Engineer: The target is an addiction module antidote-like protein from Enterobacteriaceae, possibly a single domain of it: MIGRMKNPPHPGGLIAETLEESGMSIRELAKRLDVAPSTLARLVNEQSAISAEMAIRLAAVIGGAPHLWLGMQMDYDIARAEKVVDISHLAPIDQQDTTESPAHH

The starting design is a 74-residue minibinder: SKIEEILRNPNVPQDDKDDVQLALKFLRVGKIRSAKAIIAFMSIDVEDADTRDQVKGALEELGKKLEEQAAAAQ

Co-folded model of the target and the binder:
């Protein structure tokens, strides 16, 4: 069963490996993507998230489907957030009126 | 191969074909982690059971190739 990775990589890693294999500079790839070089650099350095628009551009230029790029970003963001977000005080709506042992984190 | 079969199969969603082709591209140049990441992400959301089984089989074949390359690199 294919499922969500425990430590999902930032999709910027796929971009970095594309640059390495193609021999393209960040400026050359950014031109093909029609984005500012700084925008692409932040993605490659895992300092920003892929937007839906960027996912469409990446799919058109590098390959894969737009959903792949957004999905990898989503998995990465969720994995990082799960390490720091405290949900021990939260309860499902269907348990609002009753006190219960922590079943949700 | 099972991989080539799903790429020719018109019932396989284009998104799945695009993702497999990108994974293959990384595999050919030895970027095993990237290929594995793509395969691990792929959600097989295909209504037709036979088509879904074909896609799953192709992904298992690709995963075995990745494991073989990773082992050979050791």
């Amino acid at each position: 069963m294919i499922g969500r990775m425990k430590n999902p990589p930032h999709p910027g890693g796929l971009i970095a490996e594309t640059l390495e294999e193609s021999g393209m500079s960040i400026r050359e790839l950014a031109k093909r993507l029609d984005v500012a070089p700084s925008t692409l650099a932040r993605l490659v350095n895992e300092q920003s998230a892929i937007s839906a628009e960027m996912a469409i551009r990446l799919a058109a230029v590098i390959g894969g489907a737009p959903h792949l790029w957004l999905g990898m970003q989503m998995d990465y963001d969720i994995a990082r957030a799960e390490k720091v977000v405290d949900i021990s005080h939260l309860a499902p709506i269907d348990q609002q009126d009753t006190t219960e042992s922590p079943a949700h984190h | 191969s099972k991989i080539e079969e799903i790429l020719r199969n018109p019932n396989v969603p284009q998104d799945d074909k695009d993702d497999v082709q990108l994974a293959l591209k990384f595999l050919r140049v030895g970027k095993i982690r990237s290929a594995k990441a793509i395969i691990a992400f792929m959600s097989i959301d295909v209504e037709d059971a036979d088509t879904r089984d074909q896609v799953k089989g192709a992904l298992e074949e690709l995963g075995k190739k990745l494991e073989e390359q990773a082992a050979a690199a050791q």

Where does it sit?

Analyst: Its second and third helices lie against a site formed by the target's N-terminal loop, the helix running from L14 to E21, and the stretch from I62 to D75. The site mixes hydrophobic side chains with acidic ones. Every structure and every effect on binding discussed here is computed, not measured.

Engineer: All mutations are in the binder. S34, in helix 3, rests against target L14 and hydrogen-bonds to target E17. What does S34→M do?

Analyst: It is predicted to be deleterious, so the start remains the running best. Methionine keeps the contact with target L14 but loses the hydrogen bond, while binder K31 gains a salt bridge to target E17. The longer side chain may fit poorly here.

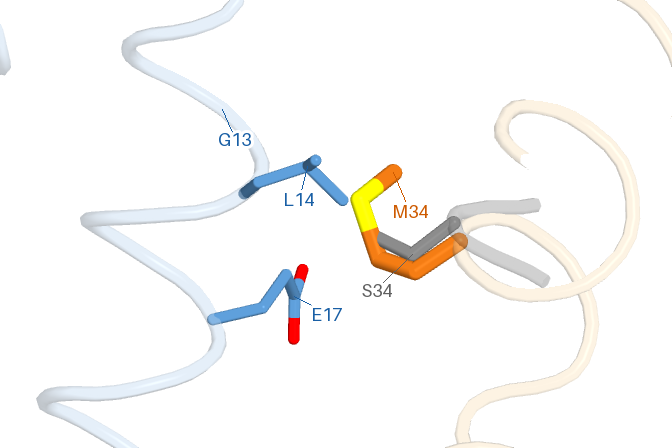
S34→M beside target G13, L14 and E17, with the old side chain gray, the new one orange and target residues blue. The close-ups each come from a single predicted structure, whose polar contacts are dashed; the text goes by what most predictions agree on, which may be fewer bonds.

Engineer: K25, in helix 2, only grazes target I62. What about K25→M?

Analyst: Predicted binding is much weaker, and no reliable bound arrangement emerges. The lysine's marginal contact doesn't explain so large an effect.

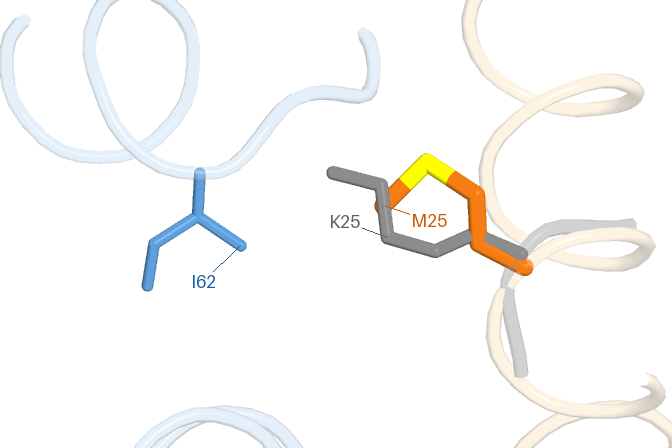
K25→M laid onto the earlier design's pose, near target I62.

Engineer: K36, in helix 3, has no consistent contact with the target. How does K36→Y fare?

Analyst: It is computed to be favorable and becomes the running best. Tyrosine lies against target M5, and an aromatic ring plausibly suits that hydrophobic partner. Binder I44 also gains contact with target R4, while binder S34 and F41 stop packing against target L14 and D75, respectively.

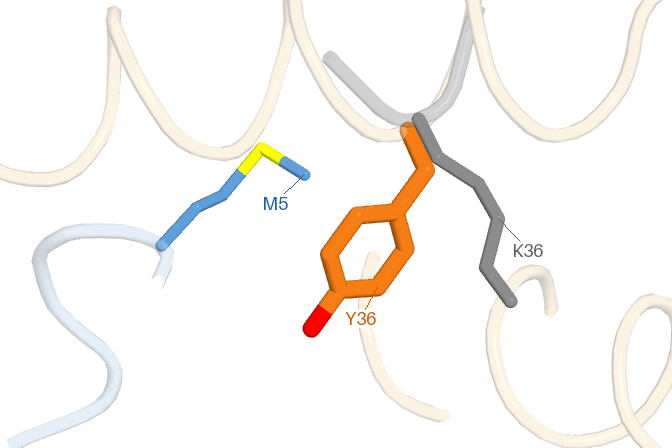
K36→Y with target M5.

Engineer: D18, in helix 2, sits against target G64. And D18→S?

Analyst: That is predicted to be neutral, so aspartate stays. Serine meets the same glycine, suggesting that this contact doesn't need a charge.

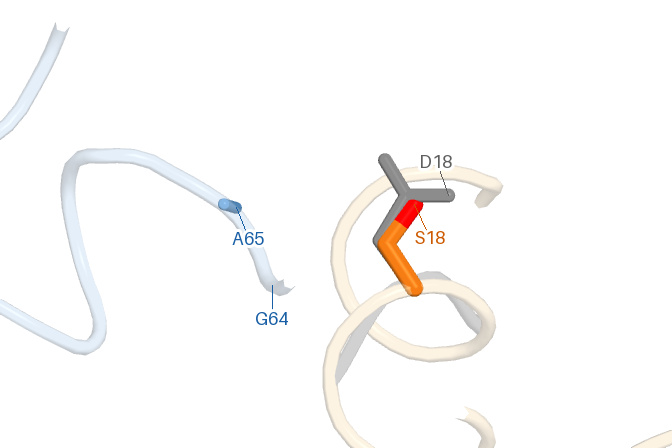
D18→S with target G64 and A65.

Engineer: I44, in helix 3, now leans on target R4. What happens with I44→F?

Analyst: Predicted binding is about the same, and the mutation is not kept. Phenylalanine touches target G3 as well as R4, but the extra bulk appears to add little.

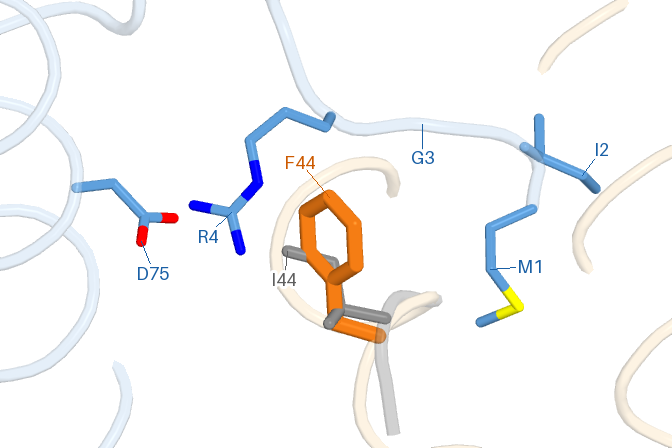
I44→F with target M1, I2, G3, R4 and D75.

Engineer: Its neighbor D45 makes no lasting target contact. What does D45→E give?

Analyst: The predicted effect is positive, making this the running best. The contacts don't explain why. Glutamate sits near the like charge of target D75, and binder Y36, A37 and F41 lose their respective contacts with target M5, P9 and H67.

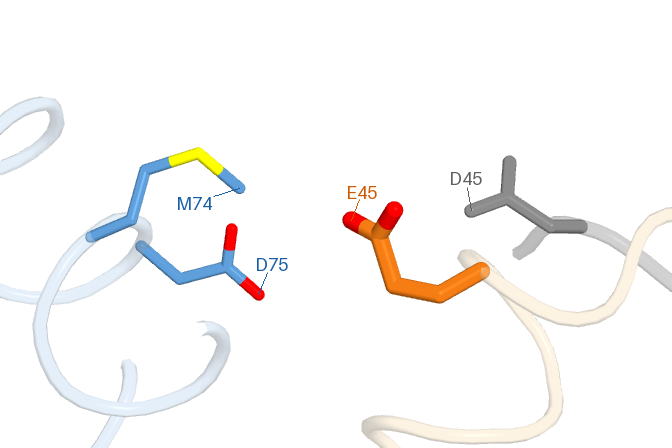
D45→E with target M74 and D75.

Engineer: The next design combines V29→A, S34→A, I44→V and E45→S. Beforehand, V29 in helix 2 touches target E21, S34 skims target L14 and E17, I44 rests on target G3 and R4, and E45 is near target D75. How does it compare?

Analyst: The combination is predicted to be beneficial, and all four mutations enter the running best. A29 still meets target E21, A34 sits against target E17, and S45 just brushes target I2. V44 keeps the isoleucine's contacts and forms a backbone-to-backbone hydrogen bond with target G3. Binder F41 regains target D75, while binder K31 no longer packs against target E17. The backbone bond and relief of charge repulsion may help, but no single mutation can take the credit.

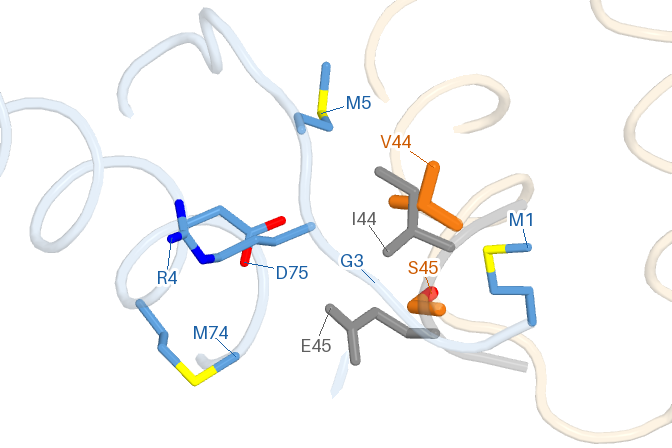
I44→V and E45→S with target G3, R4, M74 and D75 among the residues drawn.

Engineer: F26, in helix 2, lies against target L14 and E17. What about F26→K?

Analyst: It is computed to be strongly unfavorable. Lysine hydrogen-bonds to target T18 and the backbone of target L14, and forms a salt bridge with target E21. Binder K31 and A34, however, lose their interactions with target E17. The new polar bonds probably cannot replace a ring covering a hydrophobic surface.

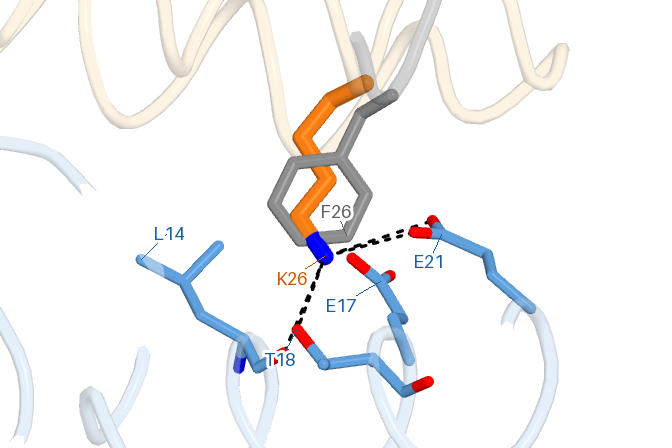
F26→K with target L14, E17, T18 and E21.

Engineer: R52, in helix 4, has no regular partner on the target. How does R52→L do?

Analyst: The predicted effect is large and negative. Leucine has no regular partner either, though binder F41 trades target D75 for H67 and binder V44 loses its packing against target G3. The cause may be indirect, perhaps in the binder's own fold, but the contacts don't settle it.

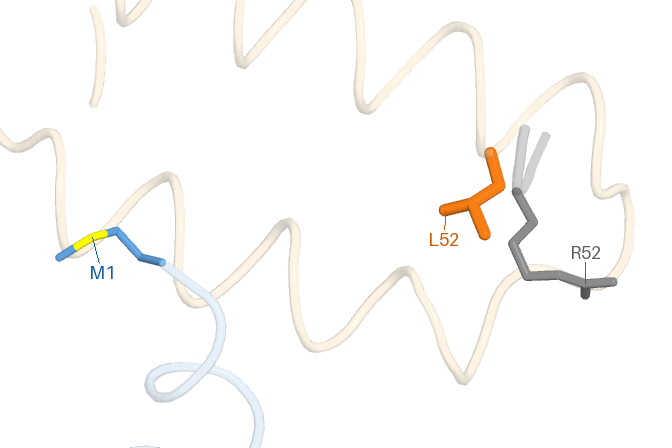
R52→L with target M1.

Engineer: F41, in helix 3, nestles among target L68, G71, M72 and D75. What follows from F41→N?

Analyst: Predicted binding is far weaker. Asparagine still touches target L68 and M72, and hydrogen-bonds to target D75 and the backbone of target G71. A small amide buries less nonpolar surface and must shed water to bind, which likely outweighs those bonds.

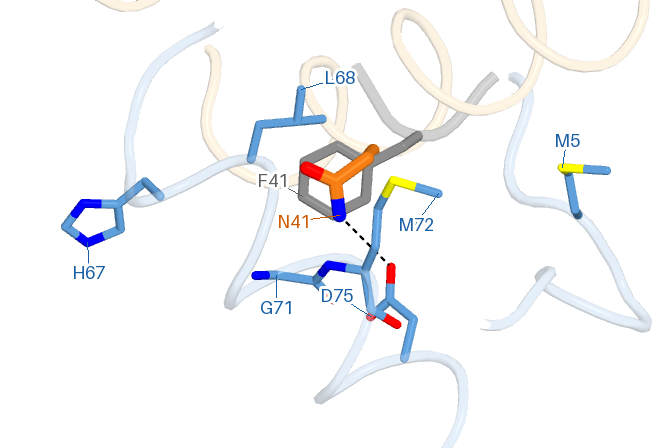
F41→N with target M5, H67, L68, G71, M72 and D75.

Engineer: Back to F26 and its contacts with target L14 and E17. What does F26→N do?

Analyst: It is predicted to be highly deleterious. Asparagine hardly reaches target E17 and loses target L14, consistent with a need for a large hydrophobic side chain here.

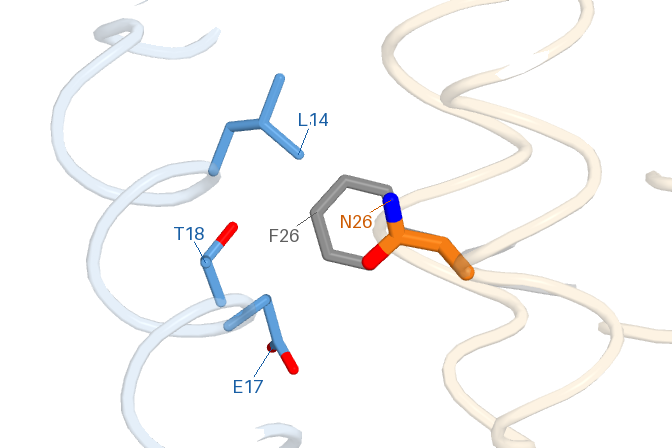
F26→N with target L14, E17 and T18.

Engineer: And F26→T, replacing the same ring against target L14 and E17?

Analyst: That is computed to be very unfavorable too. Threonine only skims both residues. Binder R33 gains a hydrogen bond to the backbone of target N7 and binder Y36 returns to target M5, but binder K31 loses its salt bridge to target E17. Threonine seems too short to stand in for the ring.

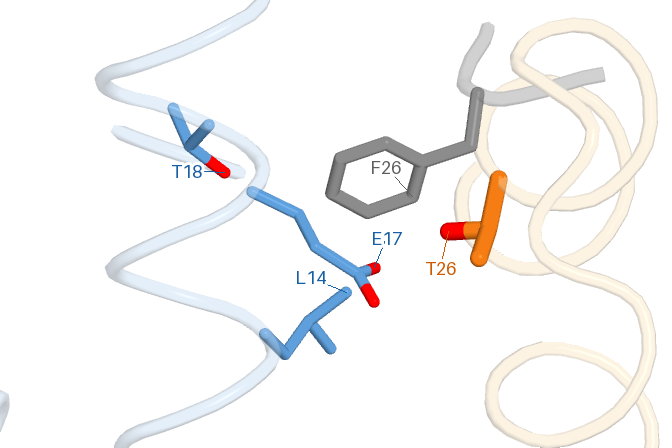
F26→T with target L14, E17 and T18.

Engineer: A40, in helix 3, touches target M5. How about A40→E?

Analyst: Predicted binding is essentially unchanged, so alanine stays. Glutamate keeps the contact with target M5, perhaps through its carbon chain while the charge remains in water.

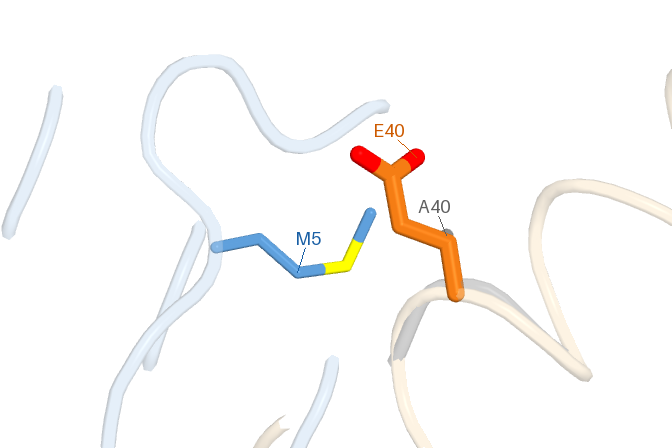
A40→E with target M5.

Engineer: Now take K25→I, F26→N, A34→H and R52→F together. K25 lightly touches target E21 and I62, F26 covers target L14 and E17, A34 meets target E17, and R52 has no stable contact. What is the result?

Analyst: The predicted effect is strongly negative, with no dependable placement of the binder from which to read contacts. F26→N is already highly deleterious alone in the predictions and could suffice. The contributions of the others cannot be separated.

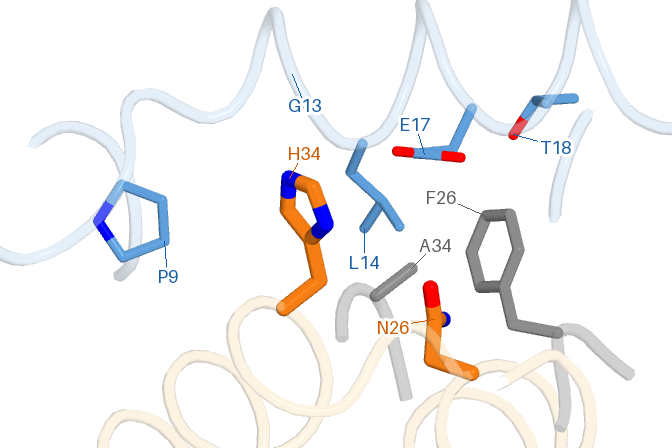
A34→H and F26→N with target P9, G13, L14, E17 and T18.

Engineer: K31, in the loop between helices 2 and 3, forms salt bridges with target E17 and E20. What does K31→E do?

Analyst: Predicted binding is much weaker. The new glutamate rests on target E21 and puts negative charge beside target E17 and E20, so repulsion probably replaces attraction. Binder F26 also loses contact with target L14.

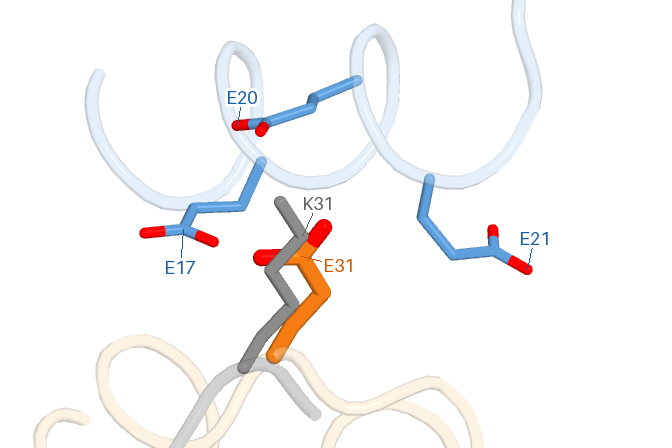
K31→E with target E17, E20 and E21.

Engineer: E47, in the loop after helix 3, makes only glancing contact with target I2. And E47→F?

Analyst: It is computed to be strongly unfavorable. Phenylalanine finds no consistent partner, and among the shifts elsewhere, binder V44 stops packing against target G3. A hydrophobic ring might disturb the loop, though the contacts give no clear explanation.

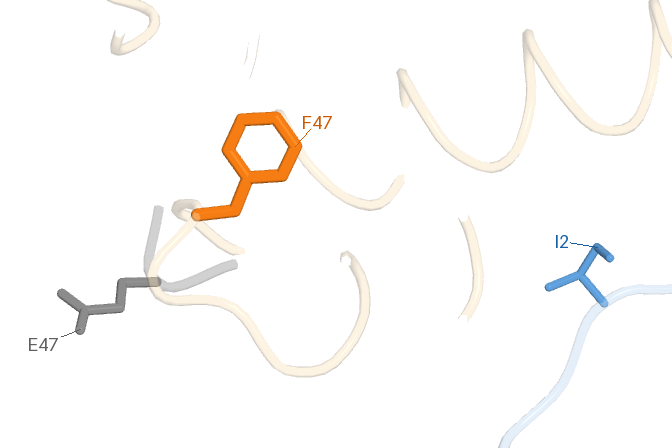
E47→F with target I2.

Engineer: A29, in helix 2, sits against target E21. How does A29→Q compare?

Analyst: It is predicted to be neutral and is not carried forward. Glutamine keeps that contact, and binder K31 adds packing against target E17. There appears to be room for a longer side chain, but little reward.

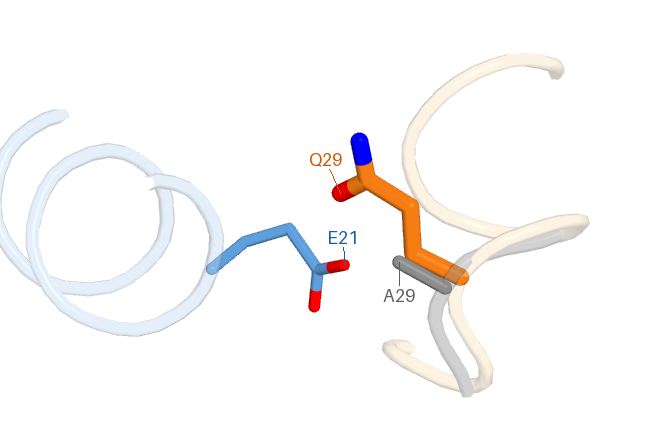
A29→Q with target E21.

Engineer: What about K31→H, at the lysine that pairs with target E17 and E20?

Analyst: The predicted effect is negative. Histidine touches and hydrogen-bonds to target E17, but the salt bridges are gone. Being mostly uncharged, it likely gives up the attraction without adding repulsion, which fits a smaller penalty than glutamate's.

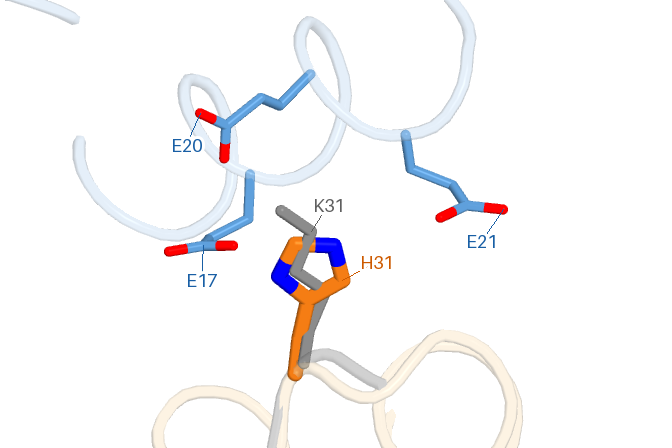
K31→H with target E17, E20 and E21.

Engineer: A40 still rests against target M5. What does A40→S give?

Analyst: Predicted binding hardly changes, and the running best stands. Serine only brushes target M5, which suggests that close packing here matters little.

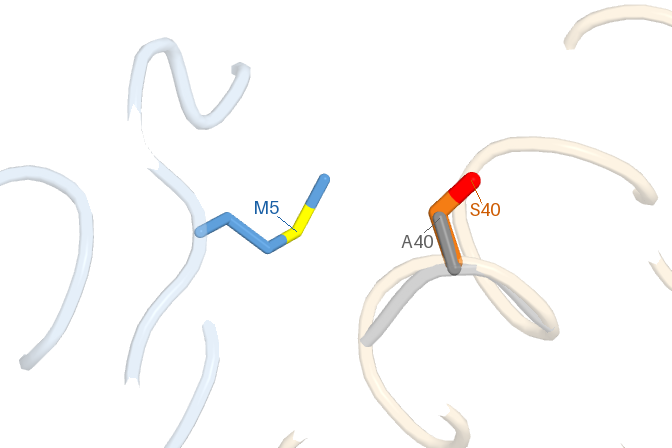
A40→S with target M5.

Engineer: Which design is best overall?

Analyst: The one carrying V29→A, S34→A, K36→Y, I44→V and D45→S relative to the start. Its predicted binding is far stronger than the start's, and its interface is modelled with confidence. Its sequence is: SKIEEILRNPNVPQDDKDDVQLALKFLRAGKIRAAYAIIAFMSVSVEDADTRDQVKGALEELGKKLEEQAAAAQ

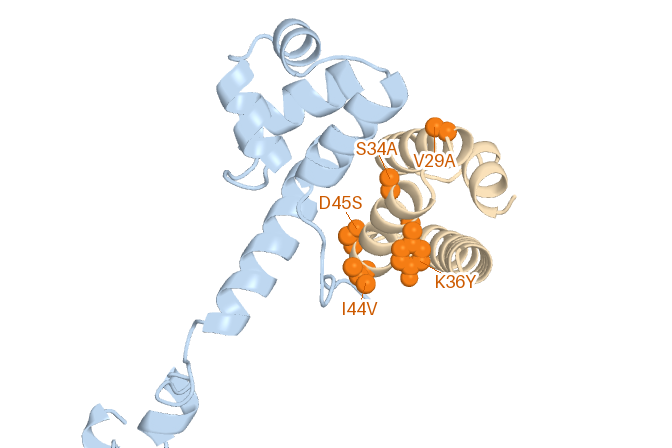
The whole final complex, with the target pale blue, the binder pale orange and side chains that differ from the start as orange spheres.

Engineer: So what does this target want from a binder?

Analyst: The predictions favor two aromatic anchors and a positive charge. Binder F26 covers target L14 and E17, binder F41 lies among target L68, G71, M72 and D75, and binder K31 pairs with target E17 and E20. Around them, binder L22 meets target I62 to G64, binder I38 spans target L14 and L68, and binder D19 hydrogen-bonds to target H67 and the backbone of target A65, though no mutation tests those three positions.

They also favor tyrosine over lysine at binder position 36, although its contact with target M5 does not persist. Small side chains at 29, 34, 44 and 45 are favored as a group, with the backbone of binder V44 bonding to target G3. Binder positions 18, 29, 40 and 44 tolerate the single substitutions tried.

The predictions argue against polar replacements for either aromatic anchor, even those that add hydrogen bonds, and against removing or reversing the charge of binder K31. They disfavor methionine at binder position 34, and the hydrophobic replacements tried for binder K25, E47 and R52, even though those charged residues have little or no contact with the target.